The target is a putative nickel-responsive regulator from bacteria.

Target sequence: MSDLTRASIAVDAELLERFDAWISNSGHSNRSEALRDLIRQRLASEEWEQAQNAVATVTLVYDHHKRGLSKELEDVGHIHHHAIIASMHVHLDHDTCLEVITLRGAPADLKHVADHLIGMKGVLFGQAVYSALPNASTEHTTGHSHP

Starting minibinder sequence: NNPGEKLELKGTLDIEKDGKKKRIVYPKRPPASLEQEVIDFIIRQFANAQQMMKEWYEARGYTVKASRSIRRIN

Folding the sequences together gives this model.
């Protein structure tokens, strides 16, 4: 939590009343908190659309005995070896495994890999979480620190 | 700040049901990336995964104690 800057907005009374009702039902404690969260959500969506590089975590809960799934996970590991930056595998019980794979790459590539894994037969639960990385090469190519 | 440093992420679940105890230790492949944003993302996702595992076992009648550590290597 860094600096906060005061700002004022003009909003139609009826629209604001509806927003306040939504705030009351959403668990936010005030307008400022709710607005900051909405701003963050919108900006994160735009960062994803413009990103040249990103990270993703794919979480799978799957039937360990389902033919082909363990092989496909090994194949992804071999094919995308440079892309995988962290992984976790847990035998939850006799039949069920949890796999969590974090990858770095271009957003479209990450989406393709995640969609493929989540859609495989034997996956009981699949989820991907994505985060855009800054386009740091733009700052790096300007080449100067500014004290 | 030293972007070349390696970090070790380790999680442990100690689960118990009907007097039987088990310890689950993870991950098997520590993170390789050094950018702070990526490290923060990985830490959040490991925490989310740990919470999922805890809920999975508790729904099945287990008592769960969970811990997580981050250590600088070398």
């Amino acid at each position: 939590m860094s600096d906060l800057t005061r700002a004022s907005i003009a909003v139609d009374a009826e629209l604001l009343e509806r927003f306040d009702a939504w705030i009351s039902n959403s668990g936010h404690s005030n307008r400022s908190e709710a607005l900051r969260d909405l701003i963050r959500q919108r900006l994160a969506s735009e960062e994803w659309e413009q990103a040249q590089n990103a990270v993703a975590t794919v979480t799978l809960v799957y039937d360990h005995h389902k033919r082909g799934l363990s092989k496909e996970l090994e194949d992804v590991g071999h094919i995308h070896h440079h892309a995988i930056i962290a992984s976790m595998h847990v035998h939850l019980d006799h039949d069920t495994c949890l796999e969590v794979i974090t990858l770095r790459g271009a957003p479209a590539d990450l989406k393709h890999v995640a969609d493929h894994l989540i859609g495989m037969k034997g996956v009981l639960f699949g989820q991907a979480v994505y985060s855009a990385l800054p386009n740091a090469s733009t700052e790096h190519t300007t080449g100067h620190s500014h004290p | 700040n030293n972007p070349g440093e390696k970090l070790e992420l380790k999680g442990t679940l100690d689960i118990e049901k009907d007097g039987k105890k088990k310890r689950i230790v993870y991950p098997k492949r520590p993170p390789a990336s050094l950018e702070q944003e990526v490290i923060d993302f990985i830490i959040r996702q490991f925490a989310n995964a740990q919470q999922m595992m805890k809920e999975w076992y508790e729904a099945r009648g287990y008592t769960v104690k969970a811990s997580r550590s981050i250590r600088r290597i070398n």

All structures and outcomes described here are computed predictions, plausible but not verified by experiment.

## Design 1

Problem: What happens with leucine in place of Met53 and phenylalanine in place of Trp56, both in the binder's helix?

Solution: The pair is predicted to be strongly deleterious, so the starting sequence remains the working design. Originally, Met53 rests against target Met88, Val90, Leu92 and Leu98, while Trp56 covers target Leu92, Asp93 and Thr96. The mutant cannot be placed reliably on the target, leaving the cause unresolved.

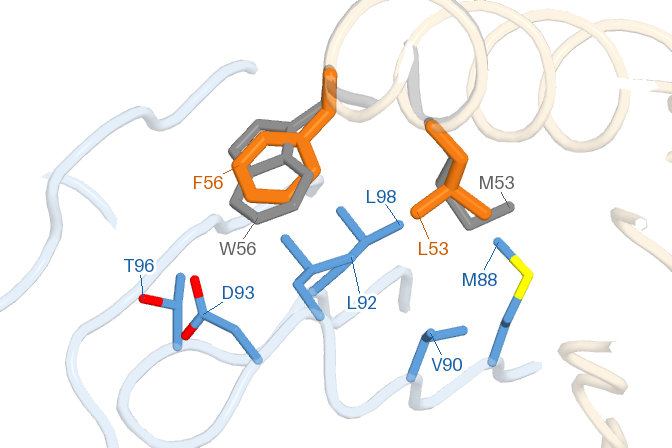
Leucine in place of Met53 and phenylalanine in place of Trp56 near target Met88, Leu92 and Thr96, with old side chains gray, new ones orange and target residues blue. Dashes in these pictures mark polar contacts in a single prediction; a bond that most other predictions lack is treated as absent in the text.

## Design 2

Problem: How does the binder fare with phenylalanine in place of Val38, in its helix?

Solution: The modelled interaction gets weaker. Valine touches target Val55 and Leu133, whereas the ring trades Leu133 for target Ile85, Arg104 and Pro134. Despite a new salt bridge from binder Arg44 to target Glu139, binder Ile42 and Met53 lose some packing, suggesting that the extra bulk shifts the helix.

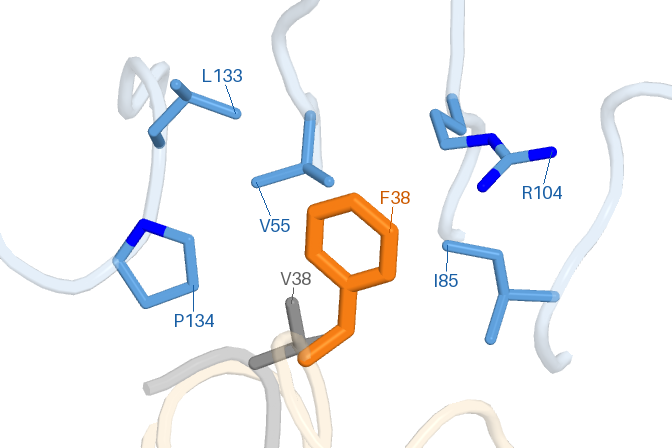
Phenylalanine in place of Val38, beside target Val55, Ile85, Arg104, Leu133 and Pro134.

## Design 3

Problem: What is the effect of isoleucine in place of Trp56, in the binder's helix?

Solution: This mutation is predicted to be deleterious. Isoleucine still meets target Leu92 but misses Asp93 and Thr96, and binder Met53 loses its contact with target Leu92. The broad tryptophan ring probably spans a surface that a short, branched side chain cannot.

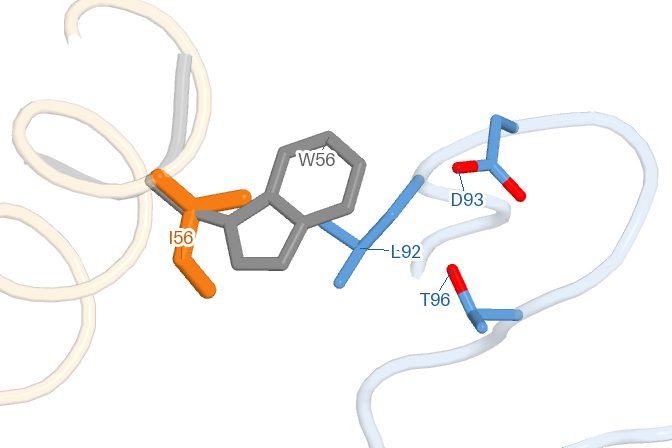
Isoleucine in place of Trp56, with target Leu92, Asp93 and Thr96.

## Design 4

Problem: What follows from aspartate in place of Phe41, also in the binder's helix?

Solution: The result is a weaker modelled interaction. Phenylalanine lies across the target's strands at Val55, Ala56, Thr57, Thr102, Val129 and Ser131. Aspartate offers only a hydrogen bond to target Ser131, and neighboring binder Ile42 loses its packing. That polar bond apparently cannot replace a well-buried ring.

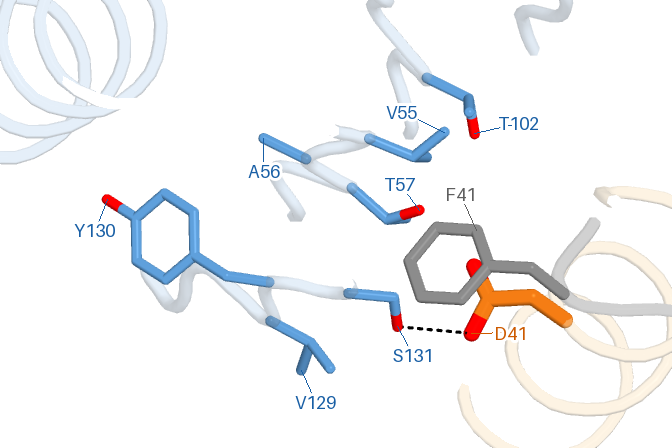
Aspartate in place of Phe41, near target Val55, Thr57, Val129 and Ser131.

## Design 5

Problem: Suppose the binder's helix has serine in place of Phe41 and valine in place of Ile42. What is expected?

Solution: The modelled interaction gets much weaker. Serine only grazes target Val55, while valine gives up target Ile85 and Ala86 for a marginal contact with Thr102. Shrinking both neighbors likely removes too much hydrophobic surface, though their shares cannot be separated.

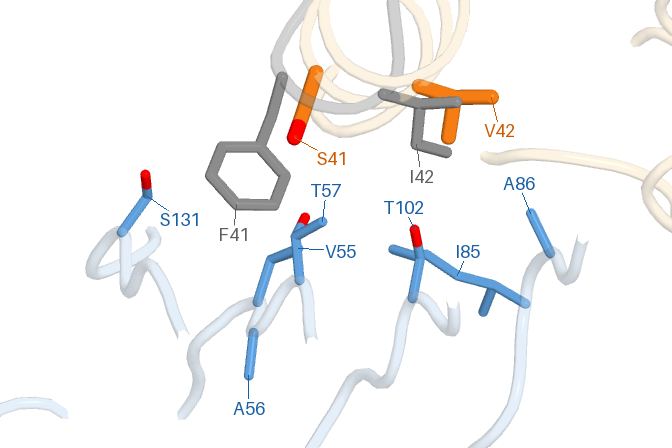
Serine in place of Phe41 and valine in place of Ile42, with target Val55, Ile85, Ala86 and Thr102.

## Design 6

Problem: How does the binder respond to phenylalanine in place of both Met53 and Tyr57, in its helix?

Solution: A strongly deleterious effect is predicted, with no dependable bound arrangement. The original tyrosine leans on target Leu92 and hydrogen-bonds to its backbone. Losing the hydroxyl could matter, as could exchanging flexible methionine for a rigid ring, but neither explanation is established.

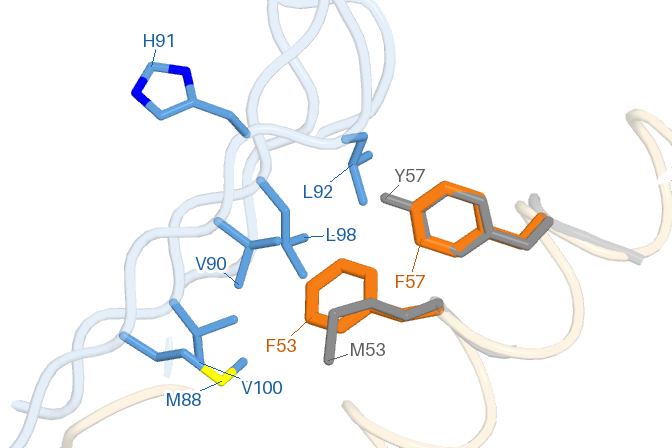
Phenylalanine in place of Met53 and Tyr57, overlaid on the earlier design's pose near target Met88, Val90, Leu92 and Leu98.

## Design 7

Problem: What comes of tryptophan in place of Ile42 and glutamate in place of Trp56, along the binder's helix?

Solution: Together they are predicted to be highly deleterious. The mutant's position on the target is uncertain, so its contacts offer no explanation. Tryptophan might crowd target Ile85 and Ala86, where isoleucine fits, while glutamate removes a packing ring and could repel target Asp93.

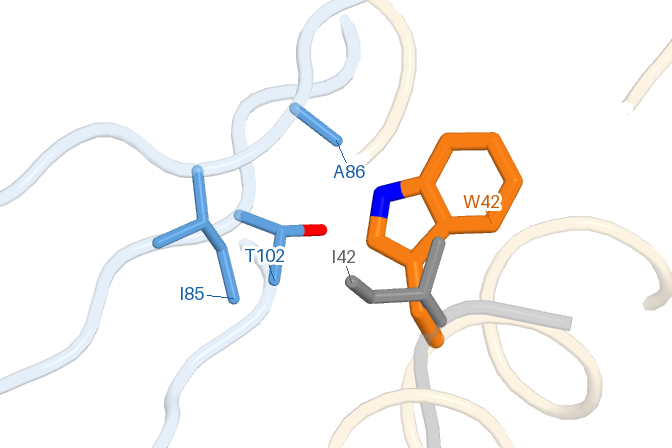
Tryptophan in place of Ile42, beside target Ile85, Ala86 and Thr102.

## Design 8

Problem: What if the binder's helix carries valine in place of Phe41 and phenylalanine in place of Gln45?

Solution: A much weaker interaction is modelled. Val41 retains only target Val55 and Ser131, and Phe45 reaches the same target residues as glutamine, Thr57 and Val129. A ring one turn along the helix seems unable to compensate for the one removed.

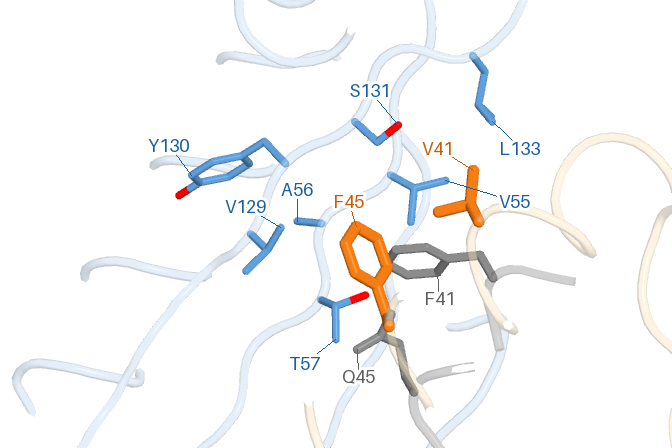
Valine in place of Phe41 and phenylalanine in place of Gln45, with target Val55, Thr57, Val129 and Ser131.

## Design 9

Problem: What does lysine in place of Arg29 do in a binder loop?

Solution: The mutation is predicted to be neutral and is not kept. Arginine merely brushes target His81, Ile84 and Ser87, while lysine settles against Ser87. Preserving the positive charge at a lightly engaged position plausibly changes little.

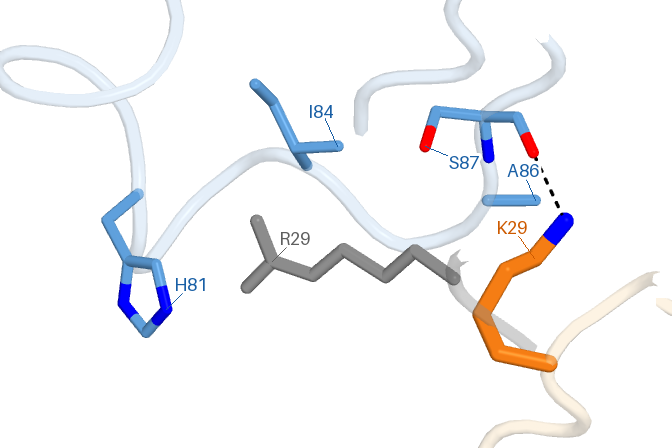
Lysine in place of Arg29, near target His81, Ile84 and Ser87.

## Design 10

Problem: How does tryptophan in place of Glu35, in the loop before the binder's helix, affect the design?

Solution: The modelled interaction becomes far weaker. Glutamate forms a salt bridge with target Arg104. Tryptophan lies against target Arg104 and Leu133 but has no charge, which suggests that charge pairing matters more here than added surface.

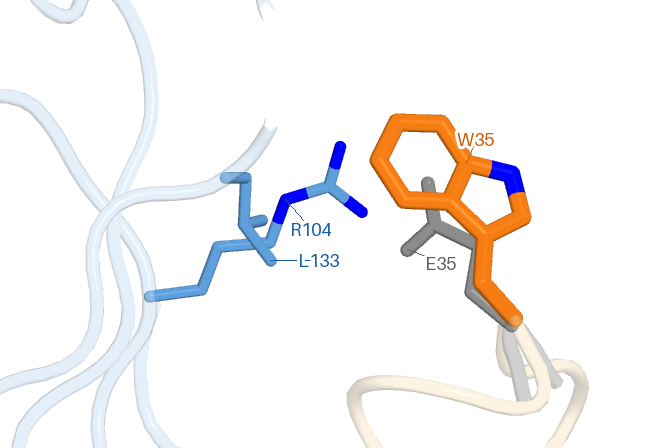
Tryptophan in place of Glu35, with target Arg104 and Leu133.

## Design 11

Problem: What results from isoleucine in place of Pro30 in the binder's loop, plus valine in place of Gln45 in its helix?

Solution: The combination is predicted to be deleterious. Ile30 scarcely reaches target Ala86, and Val45 keeps target Thr57 but loses Val129. Although binder Lys28 gains a hydrogen bond to the backbone of target Ser87, binder Phe41 and Ile42 lose packing, which may outweigh it.

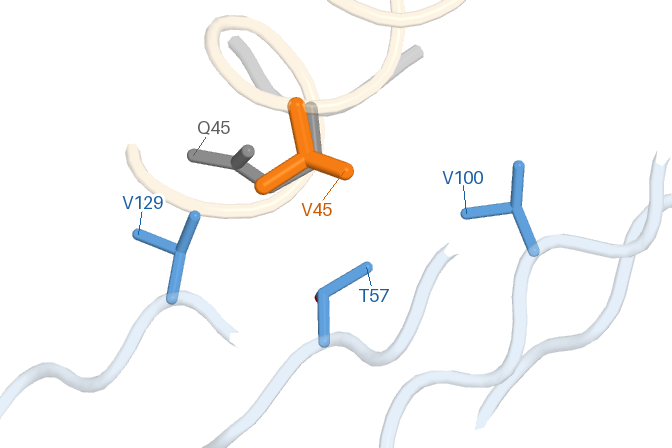
Valine in place of Gln45, near target Thr57, Val100 and Val129.

## Design 12

Problem: Consider proline in place of Arg29 in the binder's loop and serine in place of Val38 in its helix. What changes?

Solution: The modelled interaction weakens. Proline makes no lasting target contact, and serine only skims target Val55 and Ile85, losing valine's fit against Val55 and Leu133. A small polar residue probably suits this hydrophobic patch poorly, though proline may also alter the loop.

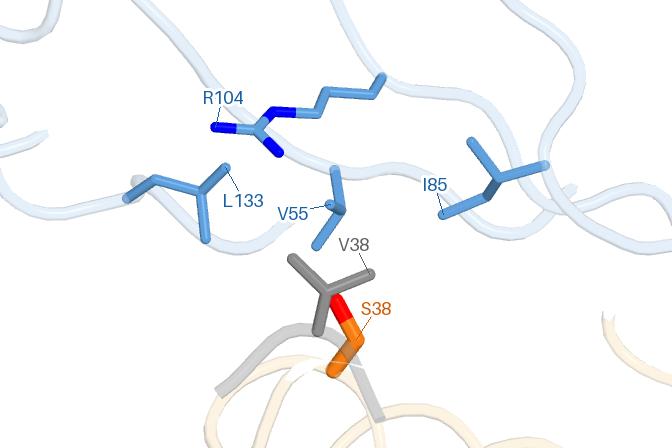
Serine in place of Val38, beside target Val55, Ile85 and Leu133.

## Design 13

Problem: What happens with aspartate in place of Gln45 and isoleucine in place of Met53, both in the binder's helix?

Solution: The pair is predicted to be beneficial, and both enter the working design. Asp45 loses target Val129 but adds a hydrogen bond to Thr57, while Ile53 keeps target Leu92 and Leu98 and releases Met88 and Val90. Binder Lys28 gains a hydrogen bond to target Thr102, although binder Phe41 and Ile42 lose some packing. The new bonds may offset these losses, but neither mutation can be credited alone.

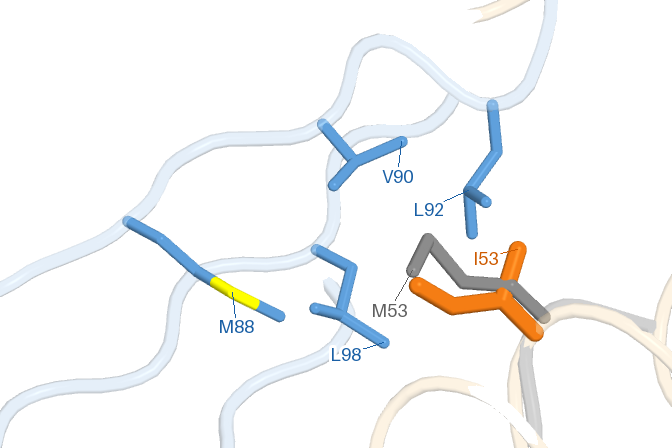
Isoleucine in place of Met53, with target Met88, Val90, Leu92 and Leu98.

## Design 14

Problem: What is the effect of lysine in place of Pro31, in the binder's loop?

Solution: The modelled interaction gets stronger, and lysine joins the working design. Proline hardly meets target Ile85. Lysine packs against it, forms a backbone-to-backbone hydrogen bond with it, and hydrogen-bonds to the backbones of target His81 and Ile84. Unlike proline, lysine has a backbone NH and a side-chain amine to donate, which likely helps fasten the loop.

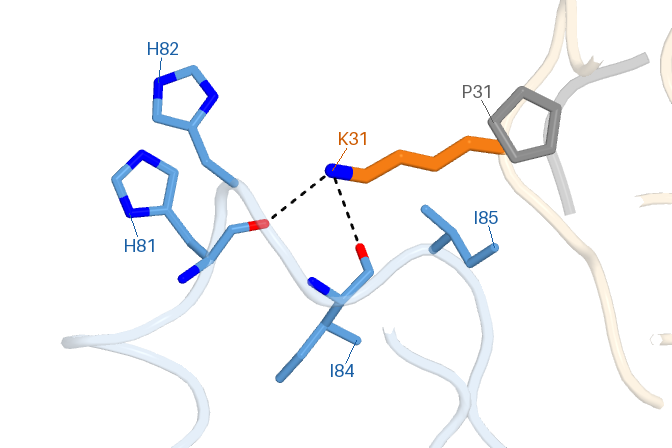
Lysine in place of Pro31, near target His81, Ile84 and Ile85.

## Design 15

Problem: How does the binder fare with glutamine in place of Glu35 in its loop and tyrosine in place of Phe46 in its helix?

Solution: These mutations are predicted to be strongly deleterious. Glutamine loses the salt bridge to target Arg104, while tyrosine contacts target Met88 just as phenylalanine does. The missing charge is the likelier cause, given design 10, but tyrosine's contribution is not isolated.

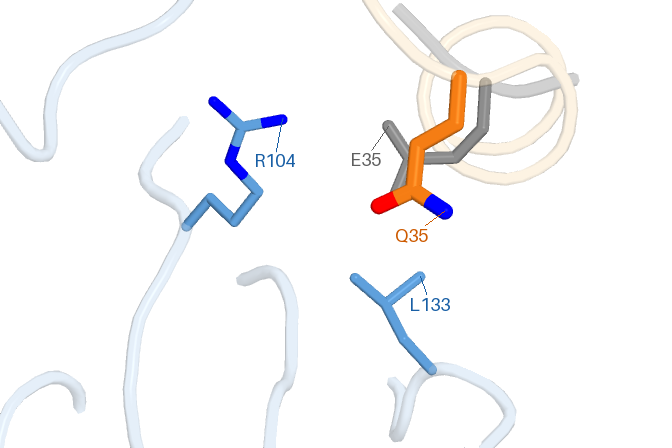
Glutamine in place of Glu35, beside target Arg104 and Leu133.

## Design 16

Problem: What follows from methionine in place of Lys28 in a binder strand, with glutamate in place of Asp45 in the helix?

Solution: A stronger interaction is modelled, and the working design takes both. Met28 gives up the hydrogen bond to target Thr102, keeps target Ala86 and Met88, and adds Ser87 and Val100. Glu45 loses the hydrogen bond to target Thr57 but packs against both Thr57 and Val129. Broader packing from either mutation may outweigh the lost bonds.

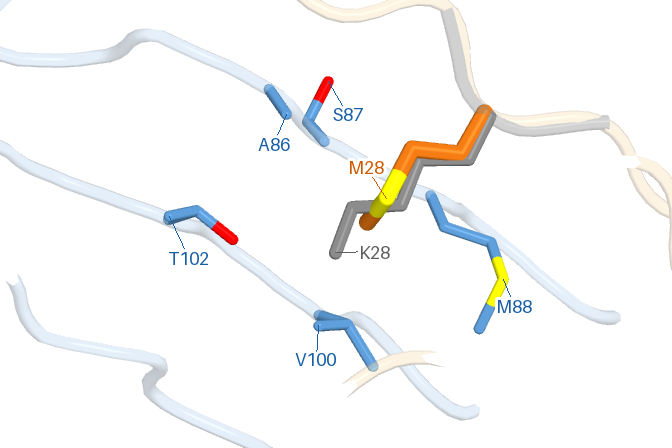
Methionine in place of Lys28, with target Ala86, Ser87, Met88, Val100 and Thr102.

## Design 17

Problem: What comes of asparagine in place of Asp40 in the binder's helix and lysine in place of Ile70 in one of its strands?

Solution: The predicted effect is neutral, leaving the working design unchanged. Neither position has a persistent target contact before or after mutation, which probably explains the result.

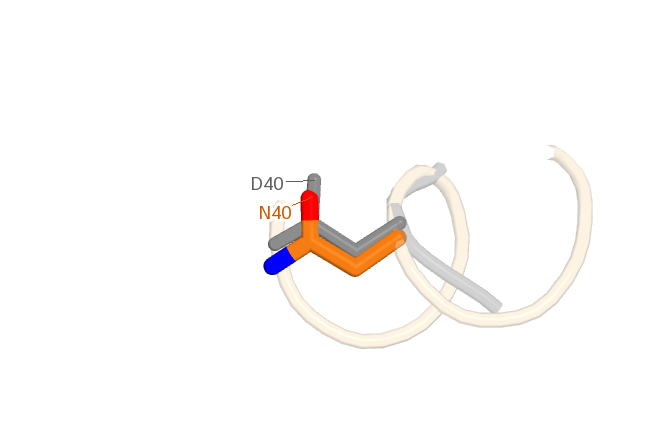
Asparagine in place of Asp40, with no target residue close enough to draw.

## What this target wants from a binder

The best overall is design 16, with a modelled interaction far stronger than that of the starting sequence and a confidently predicted interface. It carries methionine in place of Lys28, lysine in place of Pro31, glutamate in place of Gln45 and isoleucine in place of Met53.

Final sequence: NNPGEKLELKGTLDIEKDGKKKRIVYPMRPKASLEQEVIDFIIREFANAQQMIKEWYEARGYTVKASRSIRRIN

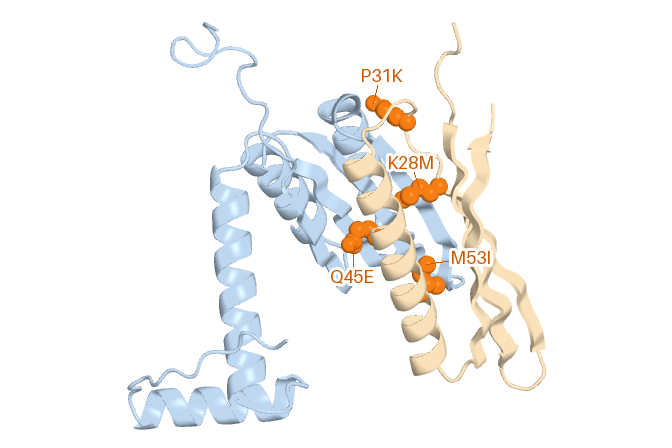
The final complex, with the target pale blue, the binder pale orange and side chains that differ from the start as orange spheres.

The predictions favor a largely hydrophobic helix face laid across the target's strands. Binder Phe41 supplies a ring over target Val55, Thr57 and Val129, and binder Trp56 spans target Leu92, Asp93 and Thr96. A compact hydrophobic residue, binder Val38, suits target Val55 and Leu133. In the binder's loop, the predictions favor negatively charged Glu35 opposite target Arg104, and hydrogen bonding from Lys31 to the target backbone at Ile84 and Ile85.

Paired mutations give less direct support for a flexible hydrophobic side chain at binder position 28, glutamate at 45 and isoleucine at 53. Binder Ile42, Phe46 and Tyr57 also line the interface and are reasonable to retain, though none is mutated alone.

The predictions disfavor shrinking the binder's aromatic residues at 41 or 56, removing the charge at 35, adding bulk at 38 and, less certainly, putting a small polar residue there.